A tyrosine on an exposed strand is the landmark of this site on the target, a PqqD family protein from Tistrella. The starting design, a 64-residue minibinder, pairs its third strand with that strand and sets its helix against the tyrosine, while its N-terminal loop reaches over to the target's helices.

Target sequence: MPITPETTVTRNDDLMIAEIDGEVVLMHVDKGNYYGLDQIGSDIWERMAGPVSVADLHAALVADYEGDAEEIRADLMELLERMAEHDLVRVAA

Starting design: RHERFTSPPRVLELDLEDEDGNTYEATVEVGPGGIFVDIPDLSPDQIETALDLMRQIKAILRAQ

Predicted complex (target, then binder):
Amino acid sequence: MPITPETTVTRNDDLMIAEIDGEVVLMHVDKGNYYGLDQIGSDIWERMAGPVSVADLHAALVADYEGDAEEIRADLMELLERMAEHDLVRVAA
Amino acid sequence: RHERFTSPPRVLELDLEDEDGNTYEATVEVGPGGIFVDIPDLSPDQIETALDLMRQIKAILRAQ
């Protein structure tokens, strides 16, 4: 399912979650795949504790971080697409 | 307080060792918000080893 600004994102509940130096690590226990979030990625993960739209995530990041809004959108989209590809999040229209 | 959001992407191939001297090949993709790591030779039940290797990878990337 393609991710758009209207897409709602939620965490996959079946992951093992750990932390290294205050940063989130996500693991599929059945695979050799690991995702280590940095400070910003960990903040985004926390904002997905409940269902949230891509548009709302983007607006919140633009308000809270320095950077060009379009670059933030592109990077957020890349992050979320990688997360969905690796079954870290679920997506719904 | 506002931090910069963007970072350049890159892909690394790393040879890592656990504390017992076992070696692992890892493919690391660096992107916005964090890293994605594939370690195909690591067994699913080796959680503490996985965390140790992830810690090593983060340290290597920080040194660059």

All structures and outcomes here come from computer predictions of the interface, and none has been checked by experiment. Each mutant is built on the best design so far, the incumbent. Changes are always in the binder, and the residues they contact are the target's.

## Mutant 1

His2Phe + Ser7Pro + Phe36Tyr + Lys58Met scores level with the starting design, which remains the incumbent. In the N-terminal loop, Phe2 gives up histidine's hydrogen bond to the Asp64 backbone and reaches Ile40 and Ile72. On the strand, Tyr36 adds a hydrogen bond to Asn33, while on the helix Met58 trades a salt bridge with Glu23 for packing. Gains and losses may cancel.

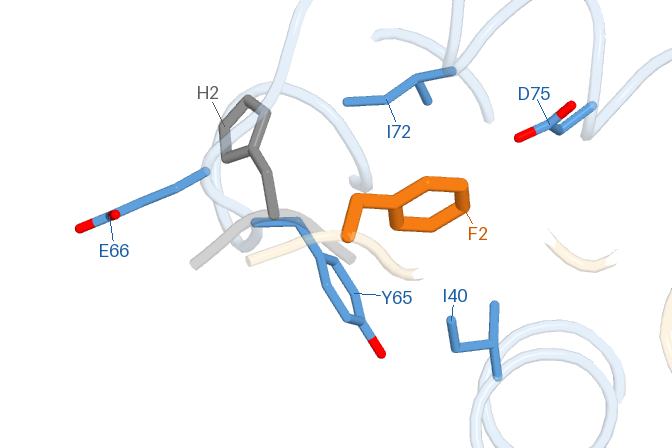
His2Phe near target Ile40, Tyr65 and Ile72, with the old side chain overlaid in gray, the new one in orange and target residues in blue. In every panel, a dashed line is a polar contact in that particular model; the text goes by what most predictions agree on, which may be fewer bonds.

## Mutant 2

His2Lys + Glu3Arg + Ala50Leu + Met54Phe scores below the incumbent. Both enlarged helix residues touch more of the target, Leu50 adding Met27 and Phe54 spreading to Ile20 and Val25. Arg3, however, loses the backbone hydrogen bond that Glu3 makes with Glu66. Either a loosened loop or a crowded helix face could be responsible.

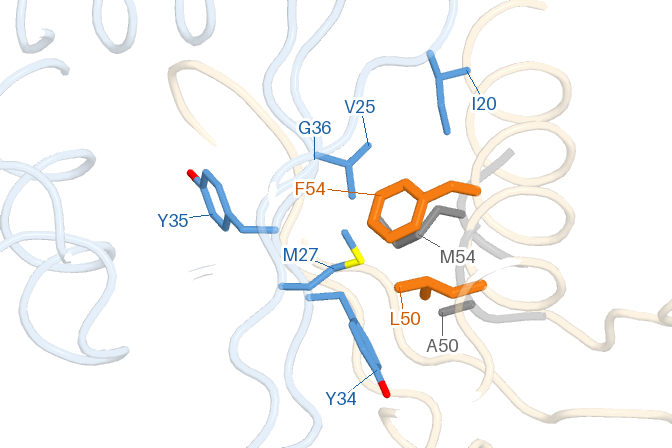
Met54Phe and Ala50Leu with target Ile20, Val25, Met27 and Tyr34.

## Mutant 3

His2Arg + Glu25Val + Ile35Val + Met54Phe also comes in below the incumbent. Arg2 loses histidine's hold on the target loop around Tyr65. Val35 keeps its backbone bond to Gly36 but no longer packs there, and binder position 25 stays off the interface. Phe54 again gains contacts without a net benefit, though its own effect is not isolated.

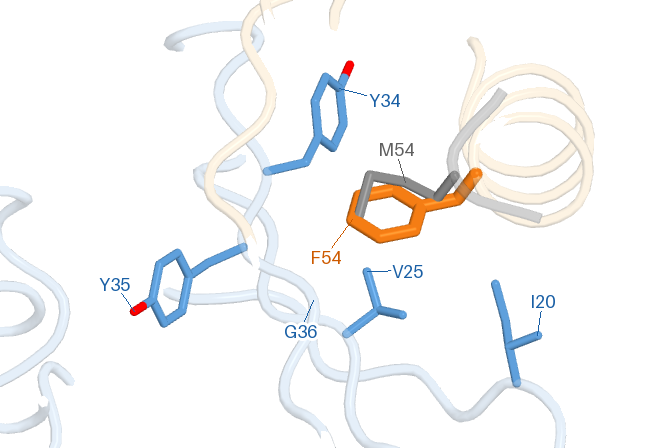
Met54Phe among target Ile20, Val25 and Tyr34.

## Mutant 4

With His2Tyr + Phe36Val + Pro44Trp + Met54Trp, the design scores far below the incumbent. Trp54 lies against Ile20, Val25 and Gly36 in place of methionine's partner, Tyr34, and Val36 removes an aromatic ring from beside Tyr35. The binder's Ile39 also loses its backbone bond to Gly32, suggesting that the added bulk disturbs the strand pairing.

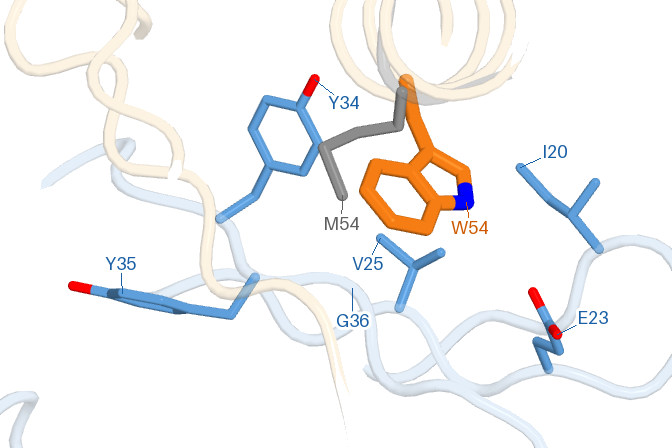
Met54Trp with target Ile20, Val25, Tyr34 and Gly36.

## Mutant 5

Phe5Asn + Gly34Leu + Ile35Thr + Pro44Phe scores about even with the incumbent and is not kept. Asn5 leaves the hydrophobic patch around Ile44, Leu61 and Ile72 and hydrogen-bonds to Glu78. On the strand, Leu34 reaches Tyr35, Leu37, Arg82 and Leu88, where glycine offers almost no contact. That new packing may offset the lost ring.

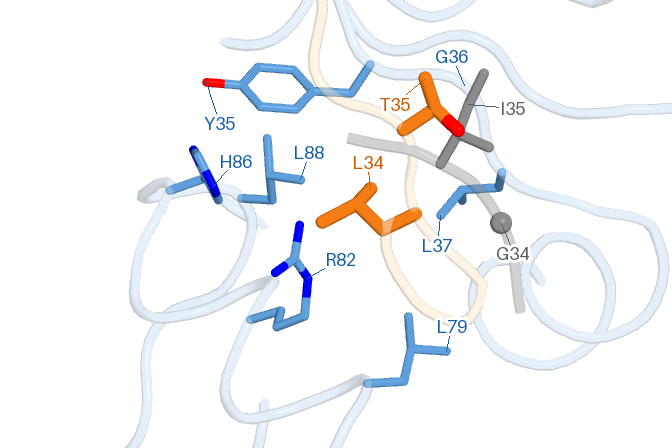
Gly34Leu and Ile35Thr beside target Tyr35, Gly36, Leu37, Arg82 and Leu88.

## Mutant 6

Thr6Ser + Ile39Leu + Leu51Pro + Lys58Ala falls below the incumbent. Leu51 normally rests on Ala18, Val25 and Met27; proline loses these contacts and is also apt to distort a helix. Ala58 cannot form the Glu23 salt bridge, Leu39 lacks the backbone bond to Gly32, and Ser6 lets go of Glu71. Any of these losses could contribute.

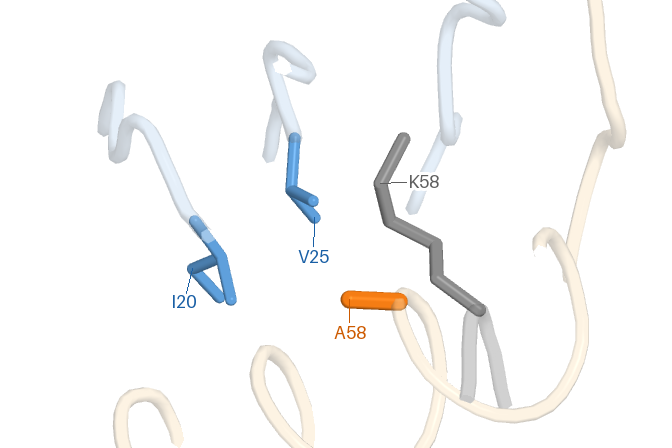
Lys58Ala near target Ile20 and Val25, with the old binder overlaid on the new pose.

## Mutant 7

Met54Leu alone scores on a par with the incumbent, so methionine stays. Leucine sits against Tyr34 just as methionine does, which suggests that this helix position accepts another aliphatic side chain of similar size.

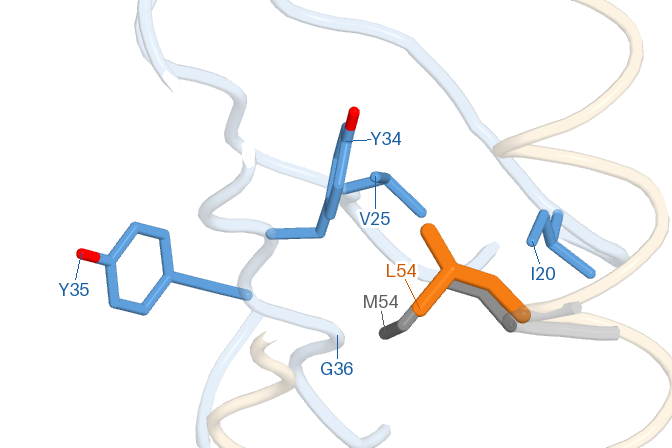
Met54Leu beside target Val25, Tyr34 and Tyr35.

## Mutant 8

His2Arg + Glu3Phe + Phe36Trp + Asp38Ser scores above the incumbent and replaces it. Phe3 keeps the backbone bond to Glu66 and enters the hydrophobic patch of Ile40, Ile44, Leu61 and Ile72, while the binder's Phe5 shifts toward Leu79 and its Arg1 gains a salt bridge with Asp43. The larger ring of Trp36 retains Tyr35 and His86 and extends to Leu79, Arg82, Met83 and Leu88. Arg2 and Ser38 only graze the target, so the new aromatics are the likelier contributors, though neither is introduced alone.

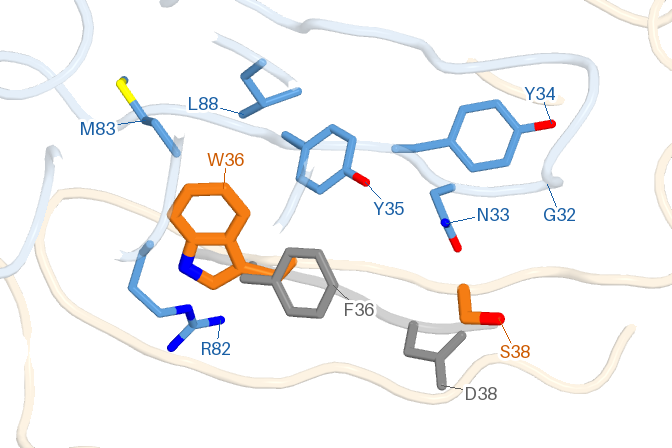
Phe36Trp and Asp38Ser with target Asn33, Tyr35, Arg82, Met83 and Leu88.

## Mutant 9

Arg2Val + Phe5Ser + Thr6Arg + Arg62Lys scores level with the new incumbent and is set aside. Ser5 swaps packing against Ile40, Asp75 and Leu79 for a hydrogen bond to Asp75, and the other changed positions have little contact before or after. With the binder's Phe3 in the patch, a ring at position 5 appears dispensable.

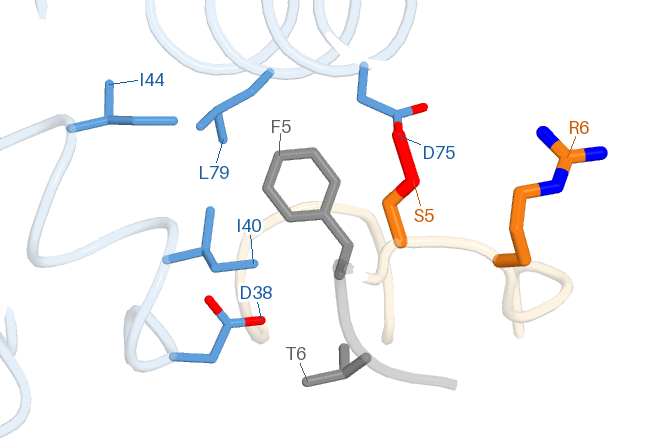
Phe5Ser and Thr6Arg near target Asp38, Ile40, Asp75 and Leu79.

## Mutant 10

Pro32Met + Gly33Gln + Ile35Leu + Arg55Ile lands below the incumbent. Gln33 keeps the backbone bond to Asp38 and adds contact with Ile40 and Leu79, but the binder's Phe5 loses Ile40. Leu35 stops packing against Gly36, while Ile55 still touches Ile20. Proline and glycine may suit the turn into the binder's third strand better than their replacements do.

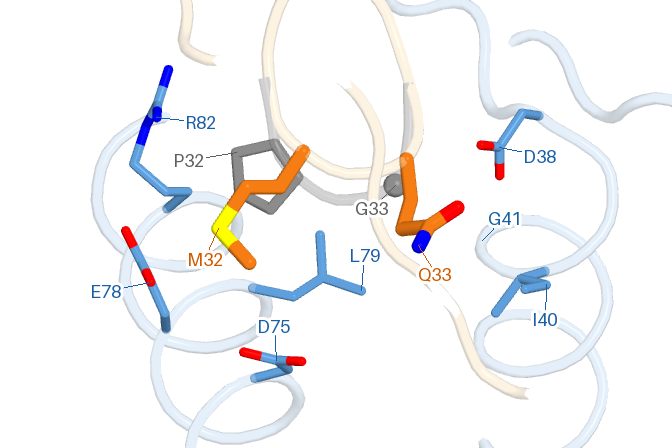
Gly33Gln and Pro32Met with target Asp38, Ile40, Asp75, Glu78 and Leu79.

## Mutant 11

Phe3Val + Ser38Thr + Leu42Gln + Met54Arg scores far below the incumbent. Val3 retains only Tyr65, and both Gln42 and the binder's Ile39 come away from Tyr34. Arg54 forms a salt bridge with Glu23, but brings a charged side chain among Ile20, Val25 and Tyr34. Disruption of the nonpolar cover around that tyrosine is a plausible cause.

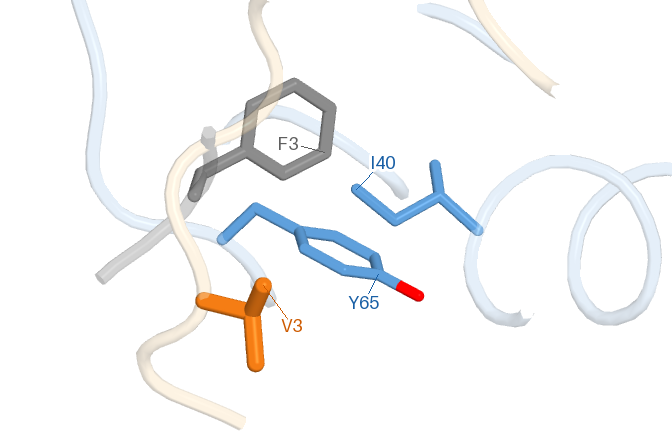
Phe3Val near target Ile40 and Tyr65, with the old binder overlaid on the new pose.

## Mutant 12

Phe5Met by itself scores above the incumbent and is carried forward. Methionine keeps the loop's contacts with Asp75 and Leu79 and gains no new partner, so the contacts do not explain the improvement. A flexible chain may simply fit more easily beside the binder's Phe3.

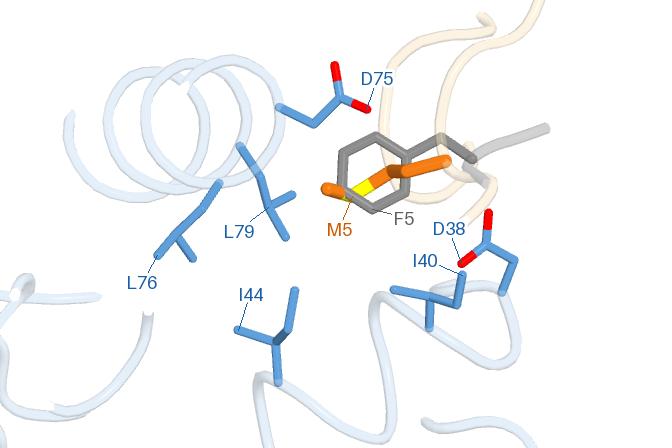
Phe5Met among target Ile40, Asp75 and Leu79.

## Mutant 13

Glu29Asp + Gly34Ala + Ser43Pro + Gln46Lys scores above the incumbent and takes its place. Ala34 puts a methyl group against Leu37, which glycine only brushes, and Asp29 preserves the second strand's salt bridge with Arg82. Pro43 and Lys46 lie in a loop without lasting target contact. The added packing is a reasonable explanation, but a stiffer backbone could also help.

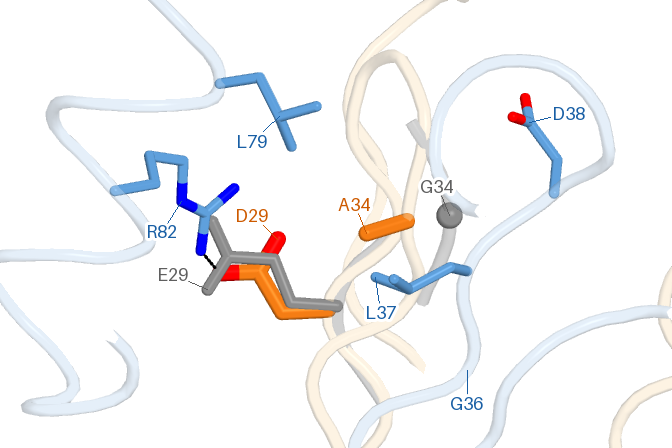
Gly34Ala and Glu29Asp with target Leu37, Leu79 and Arg82.

## Mutant 14

Phe3Arg scores about the same as the incumbent, which keeps its phenylalanine. Arginine gives up the hydrophobic patch and the backbone bond to Glu66, and merely skims the surface. The contacts do not explain why this costs so little, and the result cautions against crediting Phe3 for the gain in mutant 8.

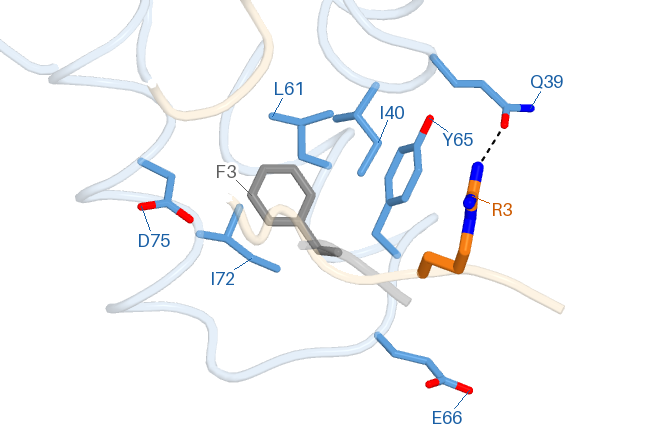
Phe3Arg with target Ile40, Leu61, Tyr65, Glu66 and Ile72.

## Mutant 15

Arg4Ala + Ser38Val + Leu42Lys + Lys58His drops below the incumbent. Lys42 leaves Tyr34 for Lys31 and the backbone of Asp30, and His58 keeps Ile20 but loses the Glu23 salt bridge. Val38 adds contact with Asn33, while position 4 stays peripheral. The losses at binder positions 42 and 58 are the likeliest causes.

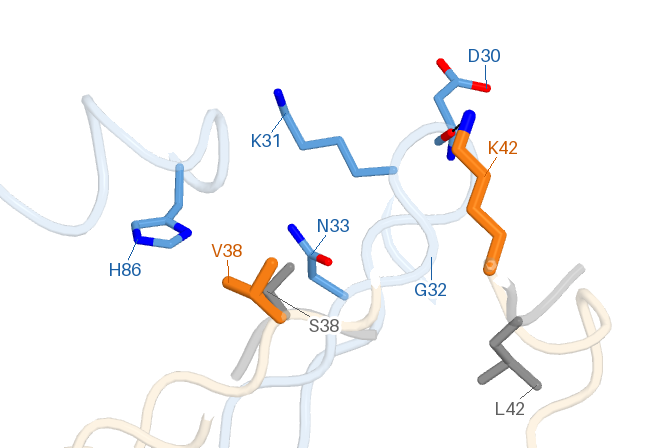
Leu42Lys and Ser38Val near target Asp30, Lys31 and Asn33, with the old binder overlaid on the new pose.

## Mutant 16

Phe3Val + Ile47Asn + Arg55Thr + Arg62Lys puts the design far below the incumbent. Val3 withdraws from the hydrophobic patch. On the helix, Asn47 sets a polar amide against Met16, and the shorter Thr55 scarcely reaches Ile20. Since mutant 14 tolerates losing Phe3, the helix changes are suspects, although valine may carry a cost of its own.

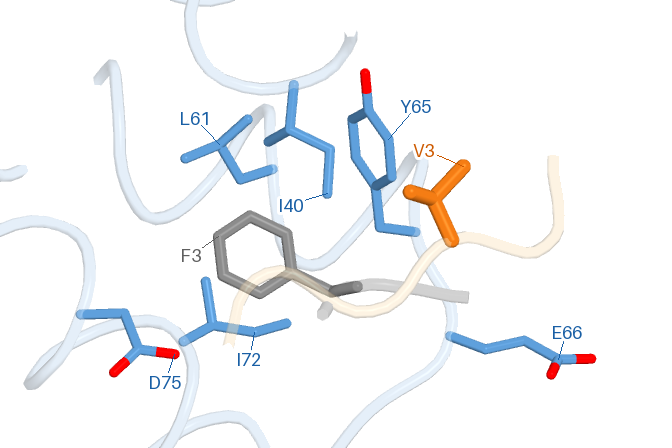
Phe3Val with target Ile40, Leu61, Tyr65 and Ile72.

## Mutant 17

Phe3Val + Gly33Asn + Trp36Ser + Leu42Ile scores below the incumbent. Ser36 hydrogen-bonds to Arg82 but abandons Leu79, Met83, His86 and Leu88, and Val3 loses touch with the target. Asn33 adds a hydrogen bond to Asp38, and Ile42 stays on Tyr34. The new polar bonds apparently cannot replace the lost nonpolar packing.

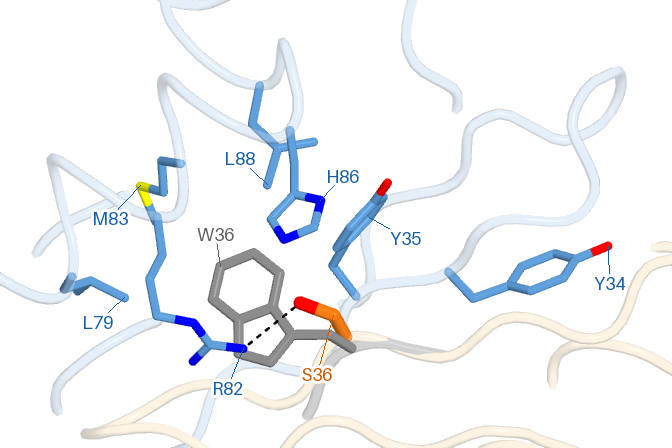
Trp36Ser with target Tyr35, Leu79, Arg82, Met83 and Leu88.

## Mutant 18

Arg1Met + Phe3Arg + Trp36Val + Lys58Arg ends up below the incumbent. Val36 reaches only Tyr35 and His86, and Met1 loses the Asp43 salt bridge, although Arg58 pairs with both Asp21 and Glu23. Because Phe3Arg alone is neutral, the missing tryptophan is a likely cause, perhaps together with the loss of Arg1.

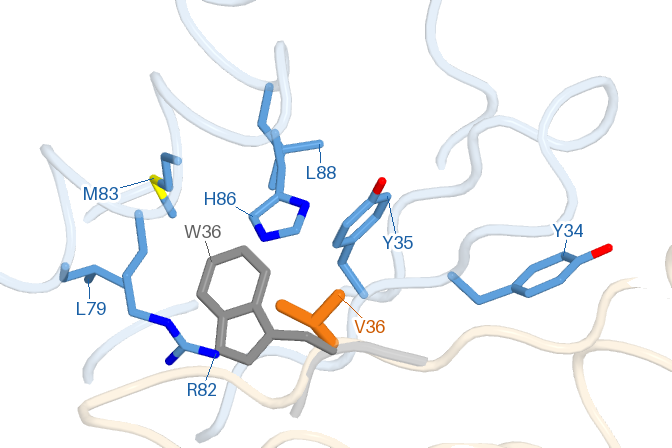
Trp36Val with target Tyr35, Met83, His86 and Leu88.

## Mutant 19

Leu42Glu on its own scores below the incumbent. Leucine leans on Tyr34 from the loop before the helix, whereas glutamate finds no stable partner, and the binder's neighbouring prolines shift their contacts. As with glutamine and lysine here, a polar side chain leaves the ring, suggesting that this position needs to be nonpolar.

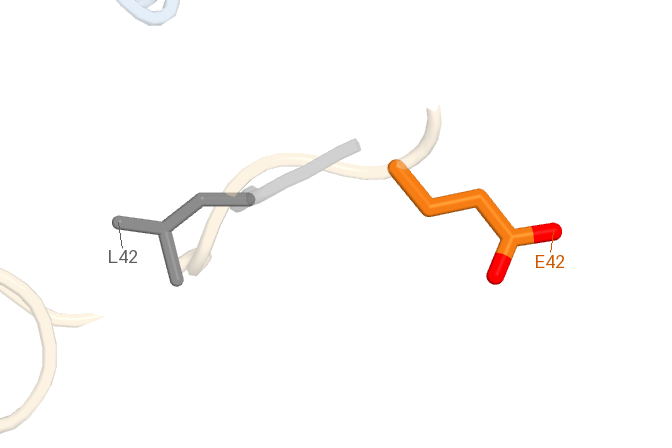
Leu42Glu, with the old binder overlaid on the new pose and no target residue near enough to draw.

## The final design

The best design is mutant 13, which scores far above the start and has a confidently predicted interface. It carries His2Arg + Glu3Phe + Phe5Met + Glu29Asp + Gly34Ala + Phe36Trp + Asp38Ser + Ser43Pro + Gln46Lys.

Final sequence: RRFRMTSPPRVLELDLEDEDGNTYEATVDVGPGAIWVSIPDLPPDKIETALDLMRQIKAILRAQ

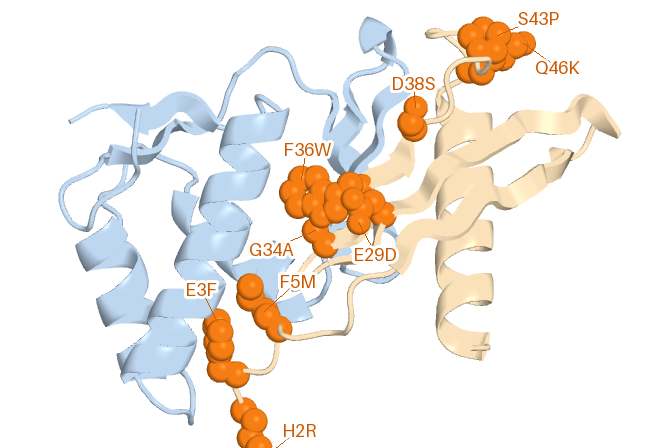
The final complex, with the target in pale blue, the binder in pale orange and side chains that differ from the start as orange spheres.

## What this target wants

The predictions favor a binder whose residues 33 to 39 pair by backbone hydrogen bonds with the target's Gly32 to Asp38, with nonpolar packing on either side. Toward the target's helices, they favor tryptophan at binder position 36, reaching Met83 and Leu88, alongside alanine at 34 and an acid at 29 facing Arg82. These preferences are inferred from combined changes. Methionine at 5 has direct support over phenylalanine, while Phe3 is replaceable by arginine despite its extensive contacts.

Around the target's Tyr34, the predictions favor medium-sized aliphatic residues at binder positions 39, 42 and 54, with the clearest evidence at 42. The best designs also keep Ile47 and Leu51 on the target's nonpolar sheet, Arg55 against Ile20 and Lys58 near Glu23.

Avoid polar residues at binder position 42. Aromatics or arginine at 54, small residues at 36, valine at 3, proline at 51 and replacements for Gly33 also deserve caution, since they appear only in lower-scoring mutants, though always with other changes. Extra contacts alone are an unreliable guide to predicted binding.